# Varying a nanobody against a YcfA-like protein

The target, a YcfA-like protein: MSKLPVISGKECIKALKKVGFVVFRQRGSHITMIREDPQCQVTIPNHKTVAKGTLRAIIRQADLTVDEFTKLL

The starting nanobody, numbered sequentially along its chain like the target: QVQLVESGGGSVQAGGSLRLSCAASGKTSSIRIMGWFRQAPGKEREGVAALAVRTGGTYYADSVKGRFTVSLDNAKNTVYLQMNSLKPEDTALYYCAAVVFSGSIGYFVDQYSYWGQGTQVTVSA

Co-folded model of the target and the binder:
């Protein structure tokens, strides 16, 4: 909790691209990204600020620690 | 560095089928993901189907699951989109795309996307 960054959806998308996620589709404010290996699909709310609970779920789904994710920022 | 040429678009009545092809040339050994996107008038371009070249994993938009199948012929460097049970809502310009990774070792990769010019699919009621 205390280490979780406050970031936008765009910053989250940019970070995940560095570890092999690619944008697959957008519907409204939500962007779906896919990674080939390990196979993964995540959805990012493309808002000015990503809610903390949502960001934690995205990081977990991507098989990253908060520290690992923060290094991508 | 990668060129993509789509073919197979056309007009069909609802319930019909079409098969799109996308032939890749150039530095094709570096392609990691190939896929199909579409753009209808007044809408954003959206992913339809994608295939991970190394693993064979496939990804589909919910609206096309069970109707569309993406596949790859490695010998021809060609990805296909088999479109069955077509609906008027599938009317769009369909693009082939390929994603290439390069760059830093470890967790850091650079991405480059290559796009075809598109092939029109029109589905009449």
């Amino acid at each position: 909790m205390s280490k979780l960054p406050v970031i936008s959806g765009k910053e989250c998308i940019k970070a995940l691209k560095k570890v092999g996620f690619v944008v697959f589709r957008q519907r409204g404010s939500h962007i779906t990204m896919i990674r080939e290996d390990p196979q993964c699909q995540v959805t990012i709310p493309n808002h000015k600020t990503v809610a903390k609970g949502t960001l934690r779920a995205i990081i977990r789904q991507a098989d990253l620690t908060v520290d690992e994710f923060t290094k991508l920022l | 560095q990668v060129q993509l040429v789509e073919s197979g678009g056309g007009s069909v009545q609802a319930g019909g089928s079409l098969r799109l092809s996308c032939a890749a040339s150039g530095k094709t050994s570096s392609i990691r993901i190939m896929g199909w996107f579409r753009q209808a008038p007044g809408k954003e371009r959206e992913g339809v189907a994608a295939l991970a070249v190394r693993t064979g994993g496939t990804y589909y938009a919910d609206s096309v699951k069970g109707r569309f199948t993406v596949s790859l012929d490695n010998a021809k460097n060609t990805v296909y989109l088999q479109m069955n049970s077509l609906k008027p809502e599938d009317t769009a310009l369909y693009y082939c795309a390929a994603v290439v990774f390069s760059g830093s070792i470890g967790y850091f990769v650079d991405q480059y996307s290559y796009w075809g010019q598109g092939t029109q699919v029109t589905v009449s009621a």

All structures and outcomes below were computed, with each effect judged by comparing predicted interfaces, and none was measured.

## 1. I33D + G57Y + F101N

In the binder, Ile33 of CDR1 packed against target Val22, Gly57 of CDR2 grazed Gln39, and Phe101 of CDR3 lay against Gly20 and Val22. The variant was predicted to be strongly deleterious.

No reliable complex emerged, so the starting design was kept. Placing polar groups where hydrophobic side chains had covered Val22 may have been costly, as may the bulk added at position 57.

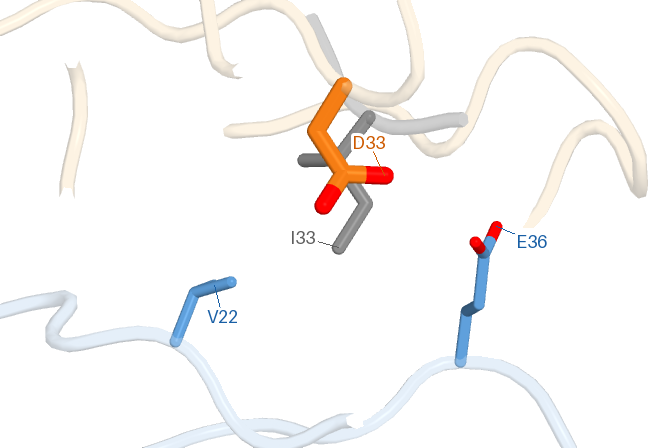
I33D near target Val22 and Glu36, with the old side chain in gray, the new one in orange and target residues in blue. Throughout, dashed lines are the polar contacts of just the one model drawn; the description keeps to bonds found in a majority of the models.

## 2. A50S + A52T

These CDR2 alanines touched the target, Ala50 at Phe24 and Ala52 at Glu36. Substituting both ranked far worse than the starting design.

The binder could no longer be placed with confidence. Both substitutions added a hydroxyl, and threonine also added a branch, which suggests that at least one site had little room or no partner for a polar group.

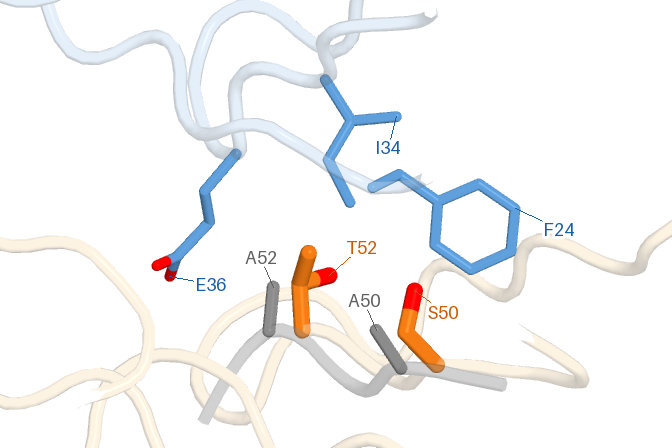
A50S + A52T with target Phe24, Ile34 and Glu36.

## 3. A52R + F108Y + V109A

Binder Ala52 rested against target Glu36. In CDR3, Phe108 packed on Lys18 and Leu72, while Val109 touched Lys18 and shared a backbone hydrogen bond with it. Computed binding went down sharply.

The pose became uncertain. Arginine might seem a natural partner for Glu36, but a complementary charge helps only if the side chain fits. Crowding at position 52 would also explain variant 2, although neither variant isolated it.

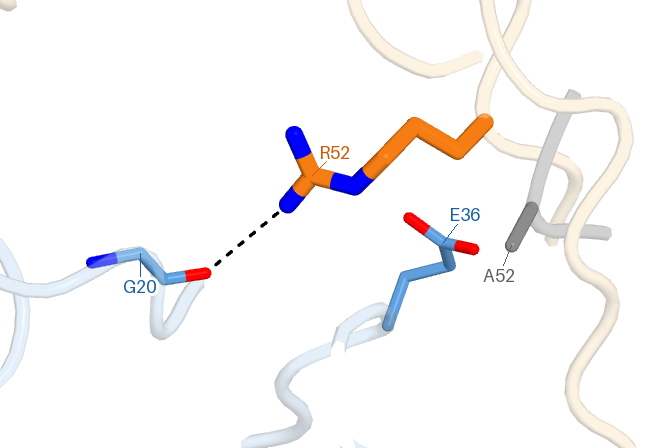
A52R with target Gly20 and Glu36.

## 4. T55S + Y59P + Y107F

In the binder's CDR2, Thr55 touched target Asp37, and Tyr59 packed on Ile34 and Gln39 while hydrogen bonding to the Arg35 backbone. Tyr107 of CDR3 only brushed Lys18. Together the substitutions were predicted to be very harmful.

No dependable pose was found. Y59P was the likeliest cause, since proline removes both the ring and the hydroxyl and can distort a strand.

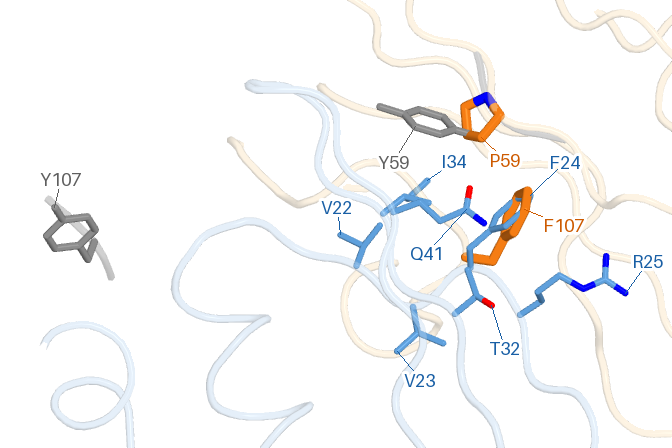
Y59P + Y107F laid onto the earlier design's pose, with target Val22 to Arg25, Thr32, Ile34 and Gln41.

## 5. V100T + F108L + Y112F

Of these CDR3 residues, only Phe108 had steady contacts, with target Lys18 and Leu72. The modelled interaction got much stronger, and this became the best design so far.

Leu108 kept the Lys18 contact, Thr100 made none, and Phe112 now packed on Val22, which binder Ile33 and Phe101 no longer touched. The loop appeared to have resettled, perhaps because a ring without a hydroxyl suited the nonpolar valine. The credit could not be divided among the substitutions.

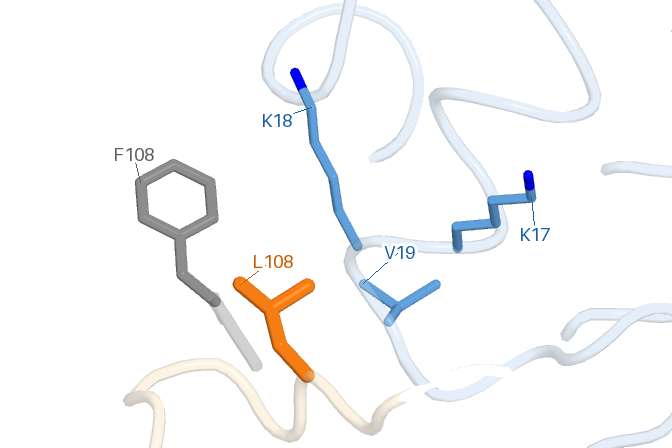
F108L with target Lys17, Lys18 and Val19, the old binder laid onto the new pose.

## 6. G57Q + V99L

Binder Gly57 lay just within reach of target Gln39, and Val99 of CDR3 packed on Val22. This pair ranked far below variant 5.

The prediction gave no trustworthy arrangement of the chains. Leucine may have been too long for the space beside Val22. Alternatively, CDR2 may have needed glycine's small size or flexibility, as variant 1 had also replaced it.

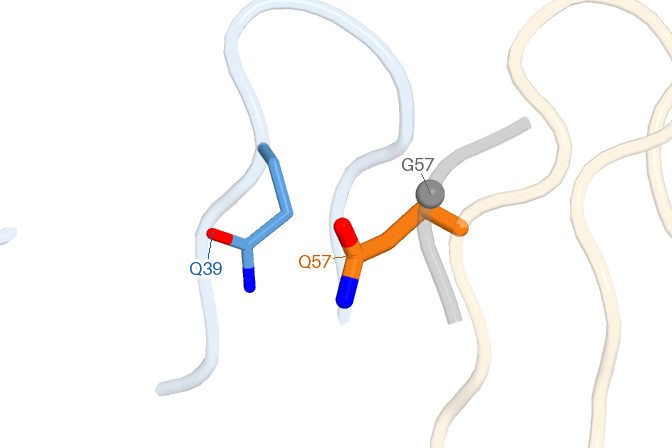
G57Q beside target Gln39.

## 7. F101E + Q111R

Binder Phe101 by now had no steady contact. Gln111, also in CDR3, packed on target Lys17 and Val22 and hydrogen bonded to the backbones of Phe21 and Val23. The variant was predicted to be beneficial and replaced variant 5 as the best design so far.

Glu101 stayed clear of the target, and Arg111 merely skimmed Val22, without the hydrogen bonds. Elsewhere, binder Leu108 settled on Gly20 and Asp110 on Lys17. The gain may therefore have come from a shift in the loop that brought an acidic side chain to the lysine on the target's helix.

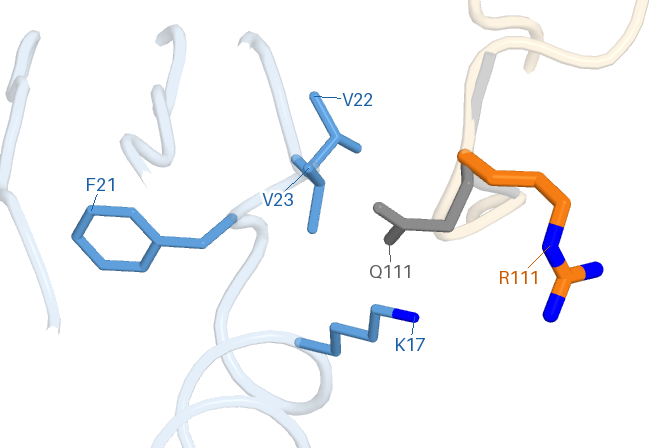
Q111R with target Lys17, Phe21, Val22 and Val23.

## 8. V99W + D110Q

Binder Val99 sat against target Val22, and Asp110 against Lys17. With both replaced, computed binding went down, so variant 7 was retained.

Trp99 still touched Val22, but Gln110 left Lys17. Binder Ile33 reached Val22 and Tyr107 reached Val19, while Phe112 and Leu108 lost their contacts. The salt bridge from binder Arg32 to Glu36 also broke, and Glu101 came close to that like-charged residue. The large indole probably displaced its neighbors, and the lost charge at position 110 may have added to the cost.

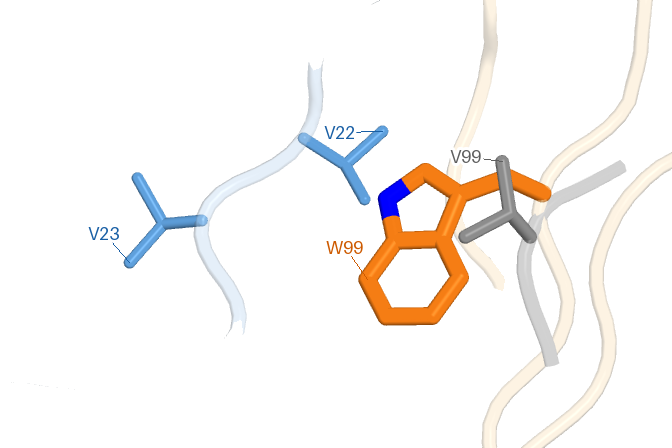
V99W with target Val22 and Val23.

## 9. T58S + Y59A + R111F

In CDR2, Thr58 made a backbone hydrogen bond to target Gln39, and Tyr59 engaged Ile34, Arg35 and Gln39. Arg111 had only a glancing contact with Val22. The modelled interaction got much weaker.

The complex could not be modelled with confidence. Serine could in principle preserve a backbone bond, whereas alanine could replace neither tyrosine's packing nor its hydroxyl. As in variant 4, suspicion fell on position 59, though R111F may have contributed.

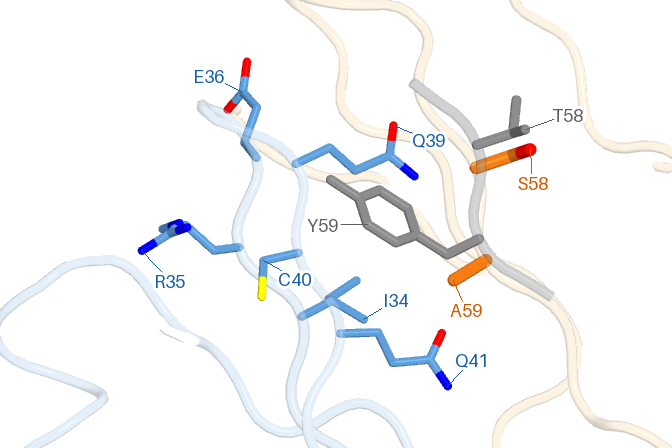
T58S + Y59A with target Ile34, Arg35, Glu36, Gln39, Cys40 and Gln41.

## 10. M34L + T100V + V109L

Neither Met34 in CDR1 nor Thr100 in CDR3 touched the target consistently, and Val109 only grazed Val22. The combination was predicted to be neutral and was not carried forward.

The new side chains were just as peripheral. Binder Tyr60 gained a backbone hydrogen bond to target Gln41, while Leu108 lost Gly20. These shifts may have offset each other, or both may have mattered little.

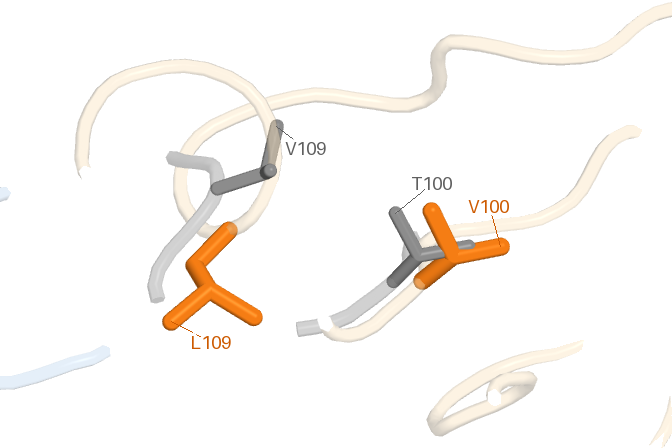
T100V + V109L, with no target residue close enough to be drawn.

## 11. R32G + D110W + R111K

Arg32 of CDR1 packed against target Glu36 and formed a salt bridge with it. Binder Asp110 touched Lys17, and Arg111 skimmed Val22. This variant ranked far worse than variant 7.

Gly32 scarcely reached Glu36, although binder Arg54 took up a salt bridge there. Trp110 lay on Gly20, which Leu108 vacated, and Lys111 remained marginal. The substitute bridge apparently did not make up for removing charged side chains opposite both Glu36 and Lys17.

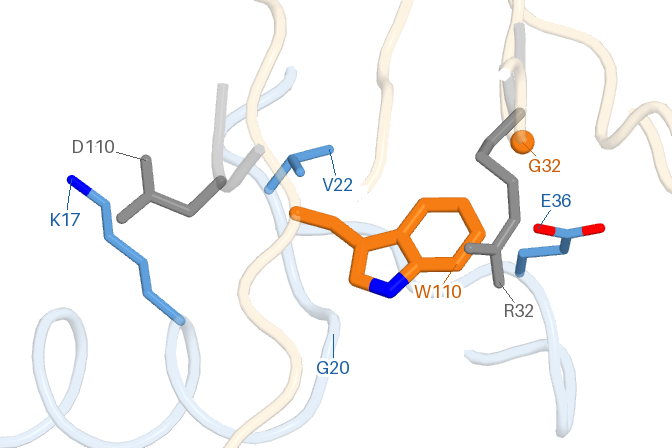
R32G + D110W with target Lys17, Gly20, Val22 and Glu36.

## 12. L108I + D110N + F112L

These CDR3 residues all met the target: Leu108 at Gly20, Asp110 at Lys17 and Phe112 at Val22. Their substitution was predicted to be highly deleterious.

No convincing pose remained. Each change looked conservative, but together they altered a branch point, removed a negative charge and took the aromatic ring off Val22. Several modest losses along one loop may have added up.

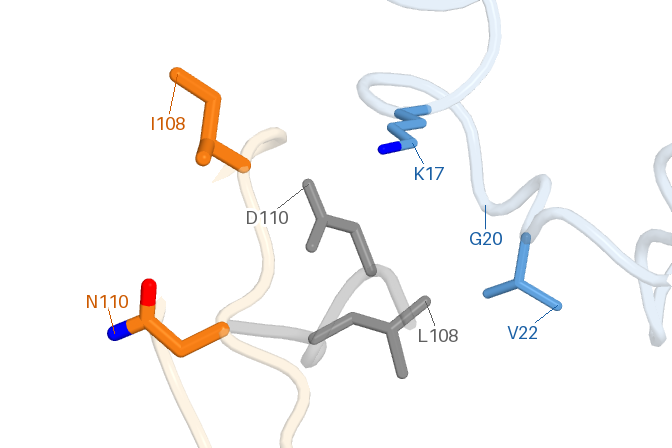
L108I + D110N laid onto the earlier design's pose, with target Lys17, Gly20 and Val22.

## 13. M34L + I105T + Y107K

Met34 of CDR1 and Ile105 and Tyr107 of CDR3 all lacked steady contacts with the target. Computed binding went up, making this the best design so far.

The new residues made no steady contacts either, but binder Tyr60 gained a backbone hydrogen bond to target Gln41. That bond had also appeared in variant 10, which shared M34L and was neutral, so it did not explain the gain by itself. The more polar CDR3 residues may have helped indirectly, by influencing the loop's shape.

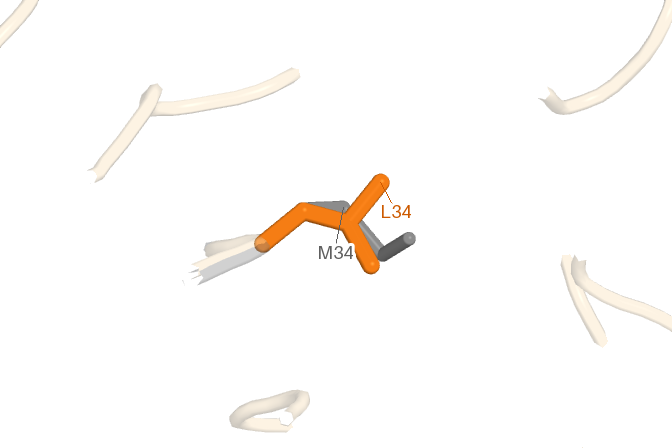
M34L, with no target residue near enough to be shown.

## 14. R32K + V99F + D110T

Binder Arg32 was salt-bridged to target Glu36, Val99 packed on Val22, and Asp110 lay against Lys17. Relative to variant 13, the modelled interaction got weaker.

Each new residue touched the same partner, but Lys32 formed no salt bridge. Binder Leu108 lost Gly20, and Ser63 gained a hydrogen bond to Arg25. Lysine's charge alone seemed not to reproduce the reach and geometry of arginine, though the larger residue at 99 and the uncharged one at 110 were also suspects.

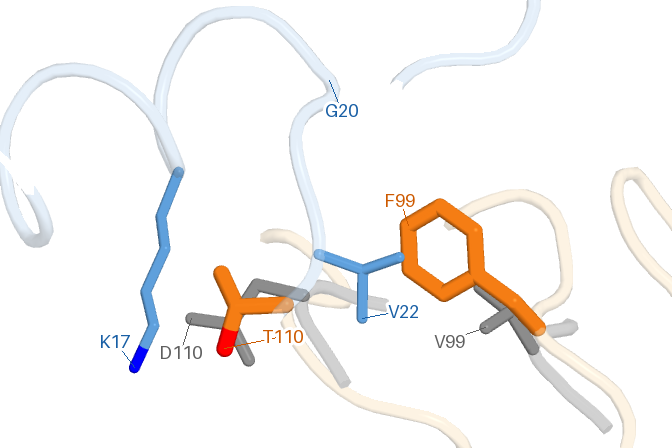
V99F + D110T with target Lys17, Gly20 and Val22.

## 15. R32N + Y59W

Binder Arg32 paired with target Glu36, while Tyr59 packed on Ile34 and Gln39 and bonded to the Arg35 backbone. The variant was predicted to be harmful and was set aside.

Asn32 offered Glu36 a hydrogen bond in place of the salt bridge. Trp59 spread over Ile34, Arg35, Glu36 and Gln39 and bonded to the Cys40 backbone, but binder Ile33 lost Ile34 and Tyr60 lost its bond to Gln41. The broader ring may have gained its contacts at its neighbors' expense, or the missing charge may have outweighed them.

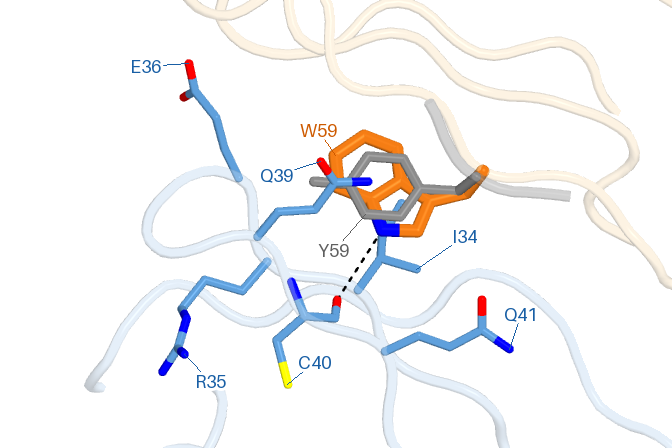
Y59W with target Ile34, Arg35, Glu36, Gln39, Cys40 and Gln41.

## 16. T28I + L108T

Thr28 of CDR1 had no steady contact, and Leu108 of CDR3 packed on target Gly20. The pair was predicted to be harmless but brought no clear gain, so it was not kept.

Neither new residue touched the target consistently. Losing the Gly20 contact at no evident cost, as in variant 10, suggested that it was dispensable.

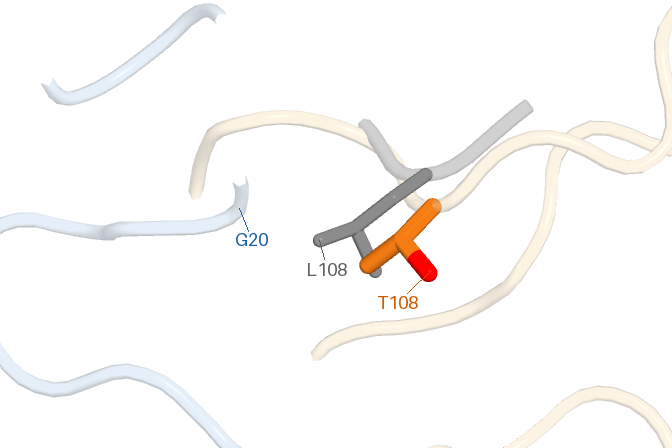
L108T near target Gly20.

## The best design and what the target wants

Variant 13 was the best overall, ranking far better than the start with a confidently predicted interface. It carried M34L + V100T + F101E + I105T + Y107K + F108L + Q111R + Y112F.

Its sequence: QVQLVESGGGSVQAGGSLRLSCAASGKTSSIRILGWFRQAPGKEREGVAALAVRTGGTYYADSVKGRFTVSLDNAKNTVYLQMNSLKPEDTALYYCAAVTESGSTGKLVDRFSYWGQGTQVTVSA

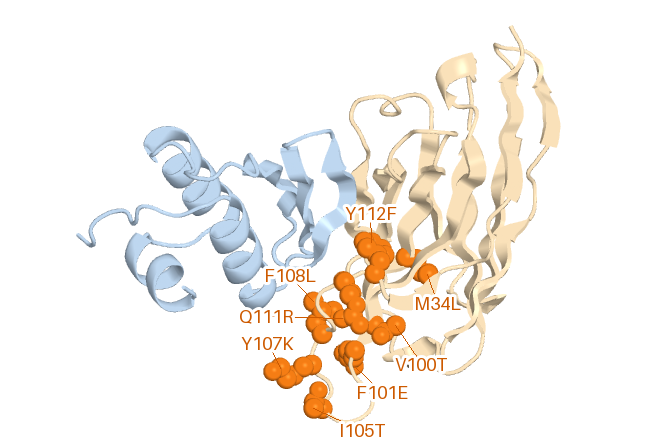
The whole final complex, with the target in pale blue, the binder in pale orange and side chains that differ from the start as orange spheres.

The predictions favored a binder that covered the target's strands and set complementary charges at their edges. On the strand from Val22 to Arg25, binder Val99 and Phe112 packed on Val22, Phe37 and Ala50 on Phe24, and Ala61 on Arg25. Framework Glu46 formed a salt bridge with Arg25, and Gly47 supplied backbone hydrogen bonds. The framework contacts were never varied, so their importance was untested.

Along target Ile34 to Gln41, the predictions favored tyrosine at binder position 59, flanked by backbone bonds from Thr58 and Tyr60, with small residues at 50, 52 and 57. They also favored arginine at 32 opposite Glu36 and aspartate at 110 opposite Lys17. Position 108 was more tolerant, and polar residues were accepted at the noncontacting positions 101, 105 and 107.

The changes to avoid were enlarging Val99, Ala52 or Gly57 and replacing Arg32, Tyr59 or Asp110. Every variant that did so ranked worse, although each carried several substitutions, so these preferences remained inferences from recurring patterns.